# Recognition of the TreB Surface by a Small Designed Binder

The target is the TreB protein from Lactobacillaceae, a component of a sugar-uptake system; the chain studied may be a single domain of it.

Target sequence: MGWFSKKKETIEIVSPVEGDVIPITQVPDEVFAGKMMGDGFAVNPTNGEIVAPVTGKVTFIADTKHGIGLTSDTGVELIIHMGIDTVNLKGEPFDVKVNLNEKVQAGTPLVSIDLNAVKKADLNPVIIIAITNFTDLGKKLDLQTGLIKAGNKVATLS

The binder is a 64-residue miniprotein.

Starting binder sequence: MKIKFEKGKKYLFIYKENGKIYKERASYEKAKKLQEEIEENENVVREYLIDPNGRLLLIWERIK

Structure prediction before any mutation:
Amino acid sequence: MGWFSKKKETIEIVSPVEGDVIPITQVPDEVFAGKMMGDGFAVNPTNGEIVAPVTGKVTFIADTKHGIGLTSDTGVELIIHMGIDTVNLKGEPFDVKVNLNEKVQAGTPLVSIDLNAVKKADLNPVIIIAITNFTDLGKKLDLQTGLIKAGNKVATLS
Amino acid sequence: MKIKFEKGKKYLFIYKENGKIYKERASYEKAKKLQEEIEENENVVREYLIDPNGRLLLIWERIK
């Protein structure tokens, strides 16, 4: 039955990191919490091992390495924004494992973050996922908050 | 900055100037002019630029 509508019914998003999933409205950054970049979620991470939340292609890597953009095979455009004000660390805590235009699977390692360096700088290490074409998708986000392992399903768009 | 703005397509600008966040959509000549003004304005401390399809084109914040 769902075969004919499979691409239009549900898109799965996995958590980019192990930690505590919160609604994007709880991020202490008004751009993201106000959904100016789109709806999404965030994770308060327990480690710095960031993985791809969708299967797709790397379409953007910030010069200071704190932001990565992905286009999913299902047409989702998203940003992974790593921490708040972490541009002030000039890229040092981010060991990016992928290249621009590289294809990735959900769960593919993207970045290793030195969380201790971020915390020592008194910066918030929260990992933010914003769906930058959310309005154009015309879908609803269903989020599972609370503790999660990296690579486990955390949200759906339907 | 080497972003090429396409005619008839709207780009999303989100930027912080003097403590206020602005969210604007602009096409081609307006987008080009706005980006030039942002780049030359020392009071702008953050920018996100998103293309018409939702792809991220630019993130920057001023480094201390």
């Amino acid at each position: 039955m769902g075969w004919f509508s499979k691409k239009k019914e549900t898109i799965e998003i996995v958590s980019p990191v192990e930690g505590d999933v919160i609604p994007i409205t709880q991020v202490p950054d008004e751009v993201f919490a106000g959904k100016m970049m789109g709806d999404g979620f965030a994770v308060n991470p327990t480690n710095g091992e960031i993985v791809a939340p969708v299967t797709g292609k790397v379409t953007f890597i910030a010069d200071t390495k704190h932001g990565i953009g992905l286009t999913s095979d299902t047409g989702v455009e998203l940003i992974i924004h790593m921490g708040i004000d972490t541009v002030n660390l000039k890229g040092e805590p981010f060991d990016v494992k992928v290249n621009l235009n590289e294809k990735v699977q959900a769960g593919t390692p993207l970045v290793s973050i030195d969380l201790n360096a971020v915390k020592k700088a008194d910066l918030n290490p929260v990992i933010i996922i914003a769906i930058t074409n959310f309005t154009d998708l015309g879908k609803k986000l269903d989020l599972q908050t609370g503790l999660i392992k990296a690579g486990n399903k955390v949200a759906t768009l339907s | 900055m080497k972003i090429k703005f396409e005619k008839g397509k709207k780009y999303l600008f989100i930027y912080k100037e003097n403590g206020k966040i602005y969210k604007e959509r602009a096409s081609y000549e307006k987008a080009k002019k706005l980006q030039e003004e942002i780049e030359e304005n020392e009071n702008v401390v953050r920018e996100y630029l998103i293309d018409p399809n939702g792809r991220l084109l630019l993130i920057w914040e001023r480094i201390k």

The surface it covers has three neighbouring parts. One is formed by target residues Glu30, Val31, Phe32, Met36 and Met37, where binder residues Ile14, Ile21, Lys23, Tyr48 and Ile50 lie. The second is a strand surface containing target Phe60, Glu77 and Ile79, met by binder Arg55, Leu56 and Ile59. The third is a more polar rim with target Asp85, Val87, Asn88 and Lys90, faced by the binder's C-terminal end. At further points, binder Arg46 forms a salt bridge with target Asp29, and the backbone of binder Gly54 hydrogen-bonds to target Thr132.

Structures and binding outcomes in this text are all computed; none has been measured. Each variant is compared with the best design so far and replaces it only if predicted to be better. Otherwise its mutations are dropped.

## 1. p.Ile50Val/p.Asn53Tyr

If p.Ile50Val/p.Asn53Tyr goes ahead, the best design so far is predicted to remain the better binder of the target. Ile50, on the third strand, rests against target Met37 and Thr132. Valine is one carbon shorter, and only a marginal contact with Met37 remains. Residue 53, in the following loop, touches target Glu77 and Asn133 only lightly, whether it is asparagine or tyrosine. Nearby, Arg55 also loses its hydrogen bond to target Thr71. The shorter side chain at position 50 probably fills the space beside Met37 less well, though the two mutations are not separated.

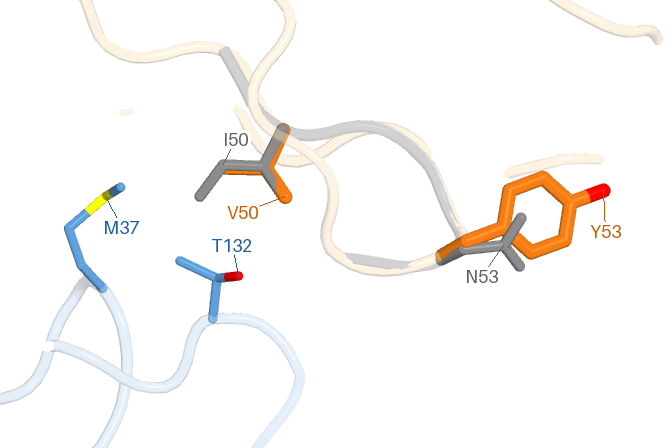
Close-up of p.Ile50Val/p.Asn53Tyr, with target residues Met37 and Thr132. Dashes in these pictures mark polar contacts in a single prediction; only those that persist from model to model count as bonds in the text.

## 2. p.Leu12Ile/p.Leu56Gly/p.Ile59Glu

Affinity of the binder for the target following p.Leu12Ile/p.Leu56Gly/p.Ile59Glu, with the best design so far as reference, is predicted to decrease greatly. Leu56 and Ile59 both lie against target Phe60 and Ile79, while Leu12, on the first strand, only grazes Met36. The variant gives no dependable model of the complex, so its new contacts cannot be read. A plausible reason is that glycine removes one greasy side chain from the Phe60 and Ile79 surface while glutamate brings a negative charge to it. The share of each mutation is unknown.

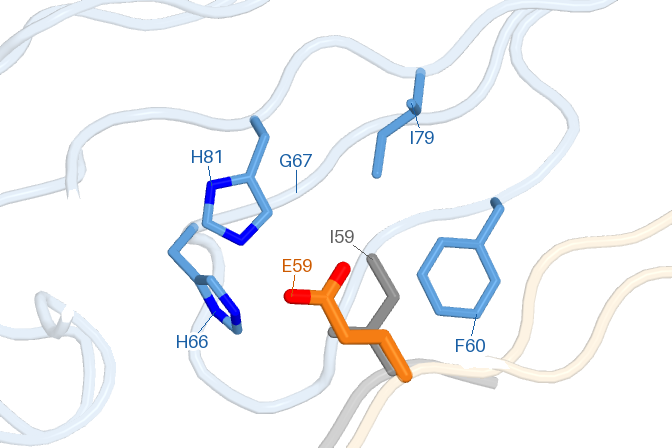
Close-up of p.Ile59Glu, laid onto the earlier design's pose, with target residues Phe60, His66, Gly67, Ile79 and His81.

## 3. p.Tyr48Ala/p.Leu56Ile/p.Ile59Ser

Predicted effect on affinity, p.Tyr48Ala/p.Leu56Ile/p.Ile59Ser: strongly detrimental. Here the complex can still be modelled, and the losses are visible. Tyr48, on the third strand, covers target Val31, Phe32 and Met37; alanine keeps only Met37. Ser59 holds on to Phe60 but gives up Ile79. Ile56 retains both of the contacts that Leu56 makes, and Arg55 shifts from lying along Glu77 to lying against Thr59. The likely cause is lost nonpolar and aromatic surface at positions 48 and 59, in proportions that this variant cannot reveal.

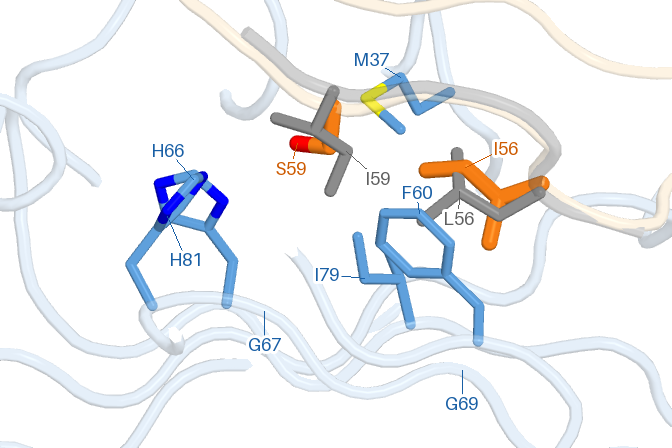
Close-up of p.Ile59Ser and p.Leu56Ile, with target residues Met37, Phe60, His66, Gly67, Gly69, Ile79 and His81.

## 4. p.Leu58Gln/p.Glu61Arg

If p.Leu58Gln/p.Glu61Arg goes ahead, the best design so far is predicted to be by far the better binder of the target. Glu61, on the last strand, lies against target Val87 with the like charge of Asp85 close by. Leu58 makes slight contact with Phe60. On charge alone, arginine near Asp85 looks attractive, yet the model of the complex is no longer reliable. The contacts do not explain this result, and it is a caution against designing from a single charge pair.

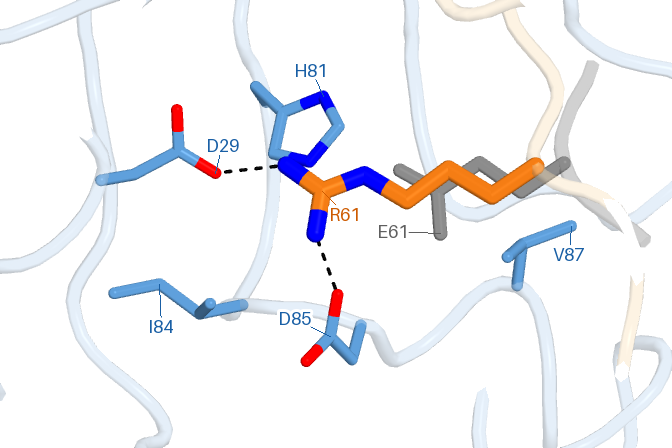
Close-up of p.Glu61Arg, with target residues Asp29, His81, Ile84, Asp85 and Val87.

## 5. p.Asn53Arg/p.Glu61Asp

Affinity of the binder for the target following p.Asn53Arg/p.Glu61Asp, with the best design so far as reference, is predicted to be maintained. Arg53 touches target Glu77 and Asn133 as lightly as Asn53 does. Asp61 keeps the negative charge of glutamate on a shorter side chain, still against Val87 and still near Asp85. With the contacts essentially unchanged, an unchanged prediction is unsurprising.

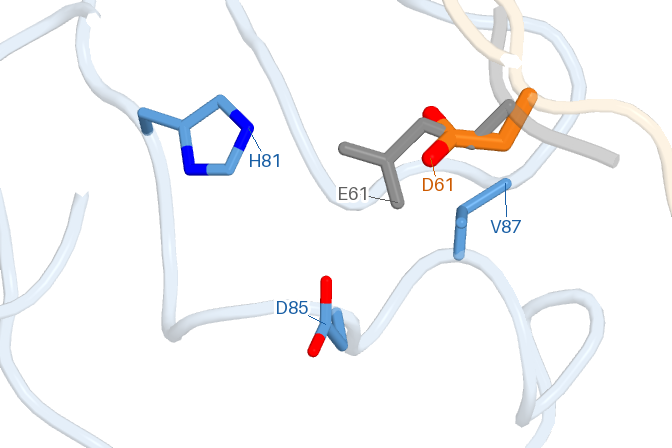
Close-up of p.Glu61Asp, with target residues His81, Asp85 and Val87.

## 6. p.Arg55Lys/p.Ile59Met

Predicted effect on affinity, p.Arg55Lys/p.Ile59Met: beneficial. At position 55, in the loop before the last strand, arginine has a salt bridge with target Glu77, a hydrogen bond to Thr71 and the like charge of target Lys57 nearby. Lysine keeps its place along Glu77, but the model shows neither the salt bridge nor the hydrogen bond. At position 59, methionine exchanges the Ile79 contact for a wider set: Phe60, His66, Gly67 and His81. The longer, flexible nonpolar side chain may account for the gain, though the mutations were made together. Both are carried forward, and this variant becomes the best design so far.

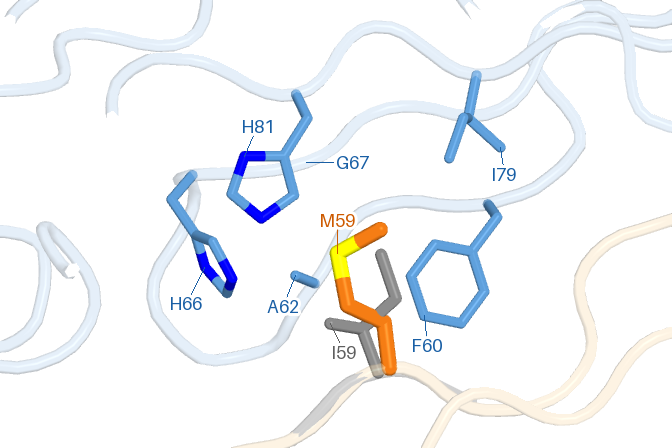
Close-up of p.Ile59Met, with target residues Phe60, Ala62, His66, Gly67, Ile79 and His81.

## 7. p.Lys23Tyr/p.Lys55Pro/p.Arg62Phe

If p.Lys23Tyr/p.Lys55Pro/p.Arg62Phe goes ahead, the best design so far is predicted to be much the better binder of the target. Lys23, on the second strand, lies over target Met36; Lys55 runs along Glu77; Arg62, near the C-terminus, brushes Asn88. No trustworthy arrangement of the variant on the target emerges. Proline removes the positive charge facing Glu77 and stiffens the loop, which may contribute, but any of the three mutations could be responsible.

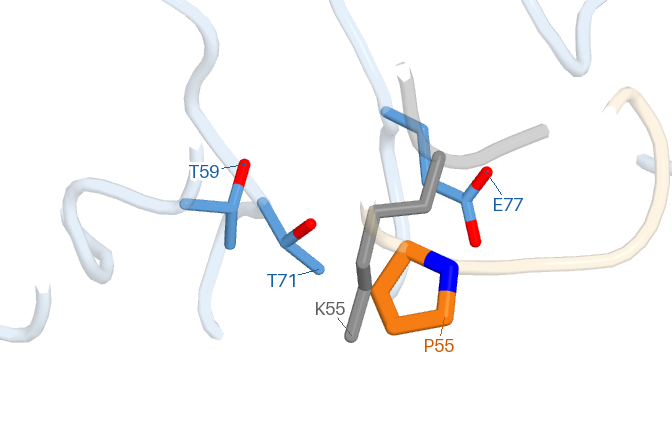
Close-up of p.Lys55Pro, with target residues Thr59, Thr71 and Glu77.

## 8. p.Asn53Arg/p.Leu58Phe/p.Met59Lys

Affinity of the binder for the target following p.Asn53Arg/p.Leu58Phe/p.Met59Lys, with the best design so far as reference, is predicted to decrease greatly. Met59 sits among target Phe60, His66, Gly67 and His81, and Leu58 lies at the edge of Phe60. The modelled interface is lost. Arg53 was tolerated in an earlier variant, so suspicion falls more on the other two. Lysine is about as long as methionine but carries a charge, which probably suits this largely nonpolar contact poorly.

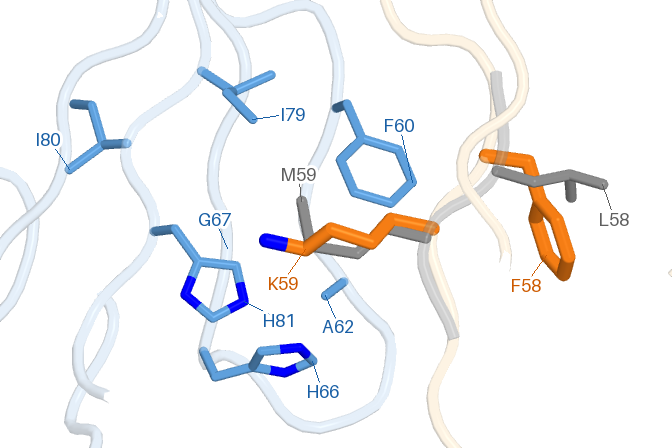
Close-up of p.Met59Lys and p.Leu58Phe, with target residues Phe60, Ala62, His66, Gly67, Ile79, Ile80 and His81.

## 9. p.Asn53Lys/p.Lys64Gln

Predicted effect on affinity, p.Asn53Lys/p.Lys64Gln: none of note. Lys53 has the same faint contact with target Glu77 and Asn133 as asparagine. At the C-terminal residue, glutamine replaces a lysine that only grazes Asn88, and the backbone there now hydrogen-bonds to Asn88. One added bond at the end of the chain, where the binder is probably mobile, may count for little.

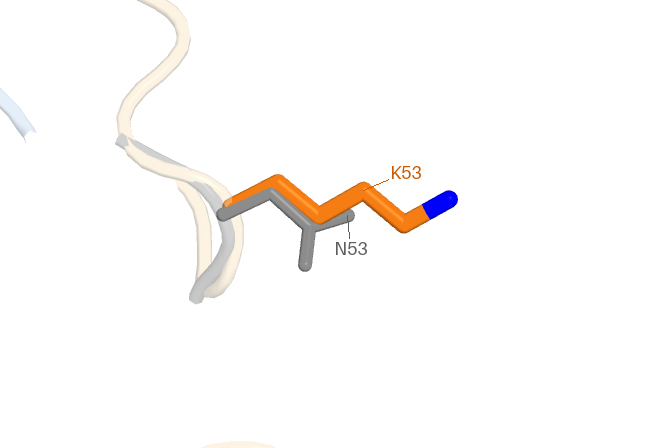
Close-up of p.Asn53Lys, with no target residue near enough to be drawn.

## 10. p.Leu12Tyr/p.Leu56Val

If p.Leu12Tyr/p.Leu56Val goes ahead, the best design so far is predicted to be matched as a binder of the target. Tyr12 loses the slight contact that Leu12 has with Met36. Val56 still covers Phe60 and Ile79 despite being smaller. Around it, Met59 gains Ile79 and gives up Gly67, while Ile50 loses Thr132. Position 56 apparently accepts a smaller side chain as long as it stays nonpolar.

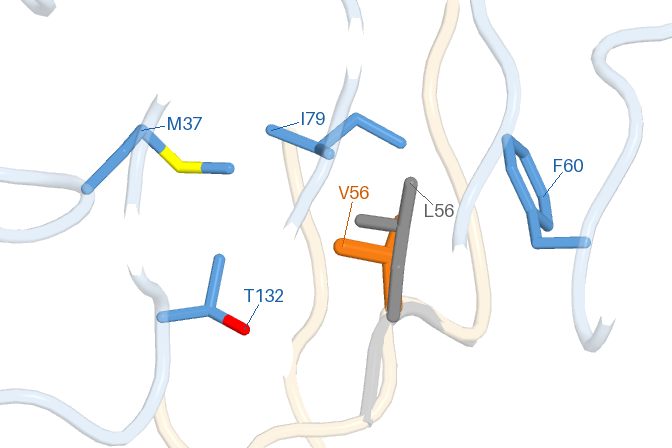
Close-up of p.Leu56Val, with target residues Met37, Phe60, Ile79 and Thr132.

## 11. p.Arg46Asn/p.Leu56Ile/p.Glu61Asp

Affinity of the binder for the target following p.Arg46Asn/p.Leu56Ile/p.Glu61Asp, with the best design so far as reference, is predicted to be maintained. The striking change is at position 46, on the third strand. Arginine pairs with target Asp29 and lies over Val31; asparagine, short and uncharged, has no lasting contact. Ile56 and Asp61 keep the contacts of the residues they replace. The salt bridge with Asp29 therefore seems to add little to the prediction, unless another mutation offsets its loss.

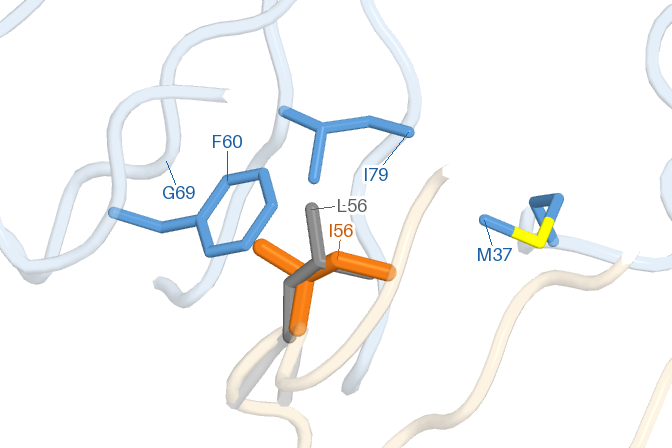
Close-up of p.Leu56Ile, with target residues Met37, Phe60, Gly69 and Ile79.

## 12. p.Leu58Lys/p.Ile63Gln

Predicted effect on affinity, p.Leu58Lys/p.Ile63Gln: roughly neutral. Lys58 meets the edge of target Phe60 as lightly as leucine does. Ile63, close to the C-terminus, lies against Val87, Asn88 and Lys90, of which glutamine keeps only Asn88. This rim is partly polar, which may be why a polar side chain is tolerated.

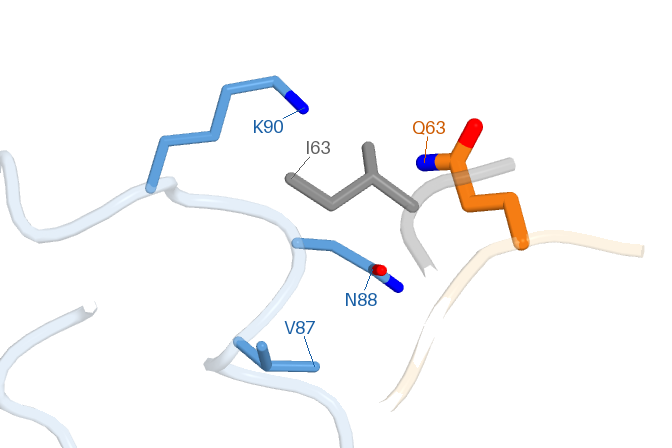
Close-up of p.Ile63Gln, with target residues Val87, Asn88 and Lys90.

## 13. p.Ile21Val/p.Tyr48Arg

If p.Ile21Val/p.Tyr48Arg goes ahead, the best design so far is predicted to remain the better binder of the target. Val21, on the second strand, keeps all three of isoleucine's partners: Glu30, Val31 and Met36. Arg48 stays against Met37 and gains a hydrogen bond to His81, but it leaves Phe32, and Arg46 loses its contact with Val31. The new hydrogen bond probably does not repay the loss of the aromatic ring, although a contribution from the smaller Val21 cannot be excluded.

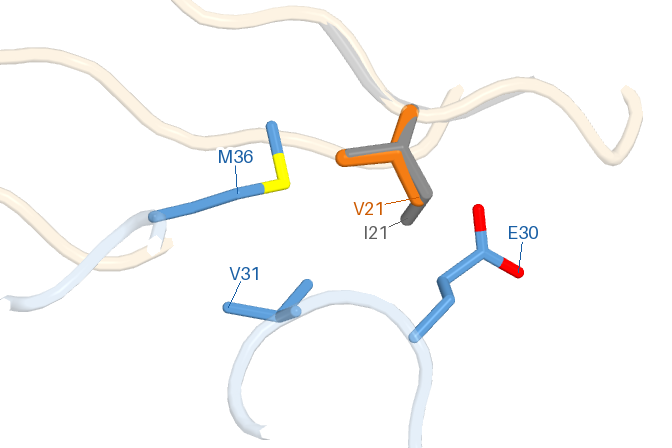
Close-up of p.Ile21Val, with target residues Glu30, Val31 and Met36.

## 14. p.Lys55Val/p.Arg62Val/p.Ile63Gln

Affinity of the binder for the target following p.Lys55Val/p.Arg62Val/p.Ile63Gln, with the best design so far as reference, is predicted to fall sharply. Once more there is no dependable model from which to read contacts. Gln63 was tolerated beside another mutation, so it is unlikely to be the whole cause. Valine at 55 removes the positive charge opposite target Glu77, a reasonable suspect, but Val62 changes too and the two are not separated.

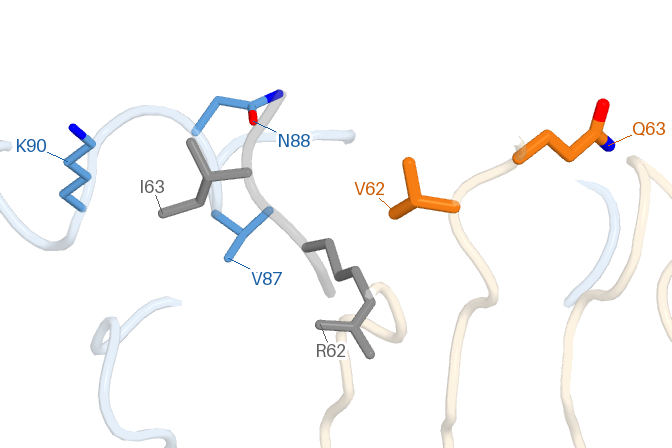
Close-up of p.Ile63Gln and p.Arg62Val, laid onto the earlier design's pose, with target residues Val87, Asn88 and Lys90.

## 15. p.Arg46Lys/p.Ile63Val

Predicted effect on affinity, p.Arg46Lys/p.Ile63Val: little or none. Lys46 preserves the salt bridge with target Asp29 but not the contact with Val31. Val63 keeps Lys90 and loses Val87 and Asn88. Lys55 also drifts from Glu77 in this model. The retained charge at 46 fits the result, though Asn46 was tolerated as well, so the charge does not appear essential.

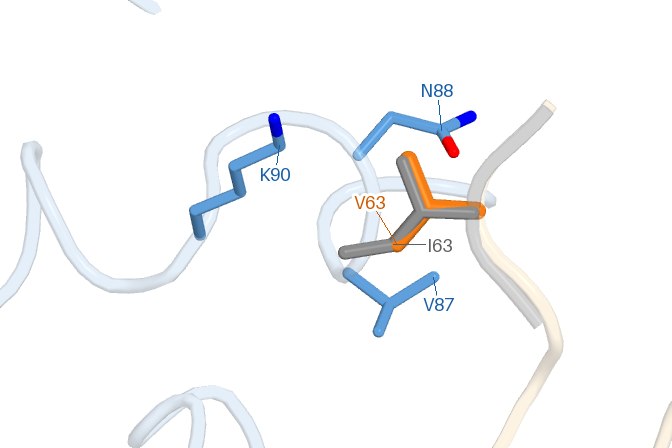
Close-up of p.Ile63Val, with target residues Val87, Asn88 and Lys90.

## 16. p.Glu40Lys/p.Leu56Ile/p.Lys64Gln

If p.Glu40Lys/p.Leu56Ile/p.Lys64Gln goes ahead, the best design so far is predicted to be outperformed as a binder of the target. Residue 40, on the helix, has no lasting contact with the target before or after its charge is reversed. Ile56 covers Phe60 and Ile79 as leucine does, and Gln64 touches Asn88 as lightly as lysine. The one visible gain is indirect: Met59 now also reaches Ile79. Ile56 and Gln64 each appeared earlier in variants predicted to be neutral, and the contacts do not show why this combination does better. All three mutations are carried forward.

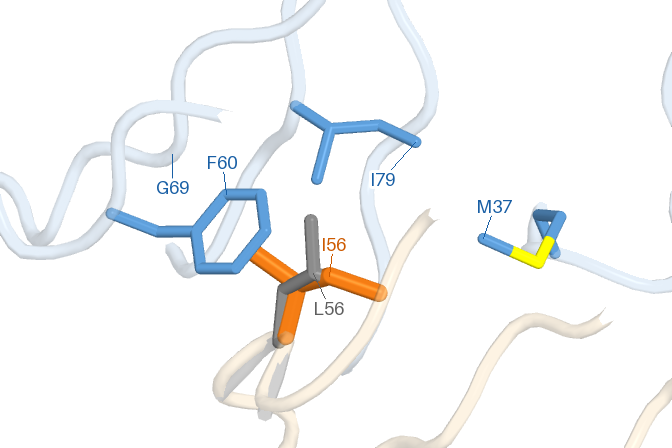
Close-up of p.Leu56Ile, with target residues Met37, Phe60, Gly69 and Ile79.

## 17. p.Tyr28Asn/p.Leu34Lys

Affinity of the binder for the target following p.Tyr28Asn/p.Leu34Lys, with the best design so far as reference, is predicted to be maintained. Both positions are on the helix, and neither has a lasting contact with the target in either form. Both mutations exchange a large, mostly nonpolar side chain for a more polar one, but away from the interface this probably has little direct influence on recognition.

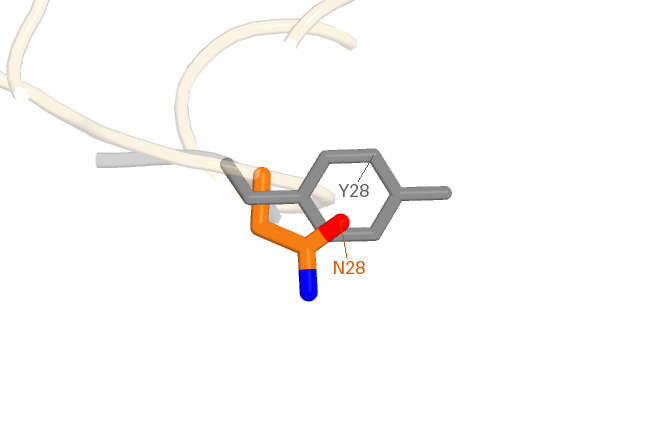
Close-up of p.Tyr28Asn, with no target residue near enough to be drawn.

## 18. p.Tyr15Gln/p.Gly54His

Predicted effect on affinity, p.Tyr15Gln/p.Gly54His: severely detrimental. Gly54 sits in the loop between the last two strands, where its backbone hydrogen-bonds to target Thr132. Tyr15, on the first strand, has no steady contact with the target. The variant yields no reliable complex. Histidine adds a bulky ring where glycine has no side chain, which may disturb the close approach to Thr132; a contribution from losing Tyr15 remains possible.

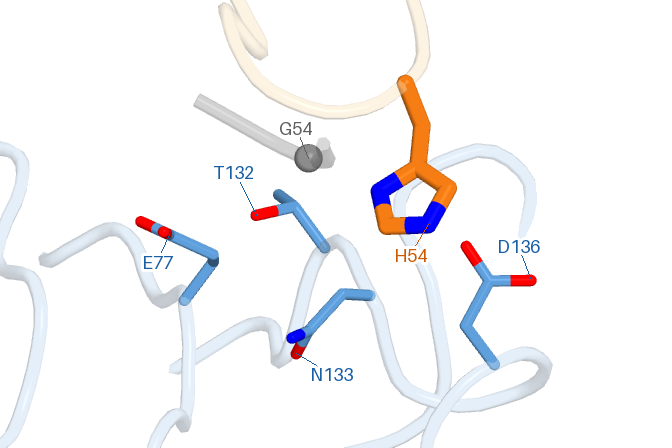
Close-up of p.Gly54His, laid onto the earlier design's pose, with target residues Glu77, Thr132, Asn133 and Asp136.

## The final design and what this target wants

The overall best is the design reached with p.Glu40Lys/p.Leu56Ile/p.Lys64Gln, which also carries p.Arg55Lys/p.Ile59Met. It is predicted to bind far better than the starting design.

Final binder sequence: MKIKFEKGKKYLFIYKENGKIYKERASYEKAKKLQEEIEKNENVVREYLIDPNGKILLMWERIQ

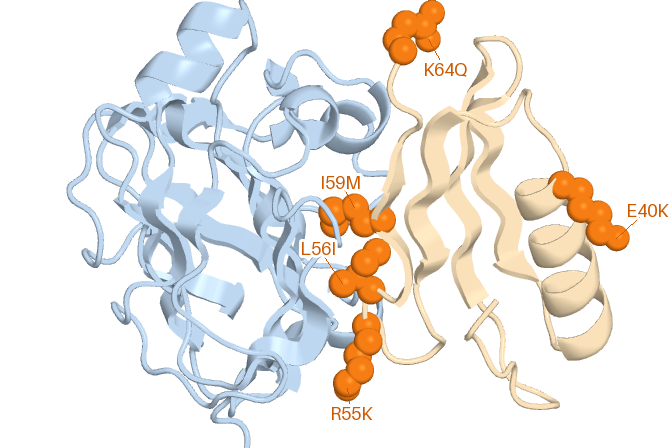
The whole final complex, target pale blue and binder pale orange, with the side chains that differ from the start as orange spheres.

The predictions favor a nonpolar core flanked by a few polar contacts. Position 59 is the clearest case. A long, flexible, uncharged side chain suits the surface around target Phe60, His66, Gly67, Ile79 and His81: methionine is in the final design, whereas serine, glutamate and lysine all occur in variants predicted to be far worse, always with other mutations. Beside it, position 56 accepts leucine, isoleucine or valine against Phe60 and Ile79; glycine appears only in a failed combination.

On the methionine-rich part of the target, the predictions favor tyrosine at 48, which in the final model covers Val31, Phe32, Met37 and His81 and hydrogen-bonds to His81. Alanine and arginine there both accompany losses. Isoleucine is the safer choice at 50, and probably at 21, though neither was tested alone. Ile14, against Val31, Met36 and Met37, was never varied.

In the loop, a positive residue at 55 suits target Glu77: arginine and lysine both serve, while proline and valine occur only in strongly disfavored combinations. Glycine at 54 is best left alone. Lys23, which lies over Met36 and hydrogen-bonds to its backbone, is also best kept, since its one replacement came in a failed group.

The rim is more forgiving. Position 46 tolerates arginine, lysine and asparagine despite the salt bridge with Asp29, and position 63 tolerates isoleucine, valine and, in one of two variants, glutamine. At 61, glutamate and aspartate are equivalent, and the apparent repulsion from Asp85 is no proof that arginine would help.

What to avoid, then, is charge or lost bulk in the nonpolar core, and confidence in any one mutation that was only ever tested in company.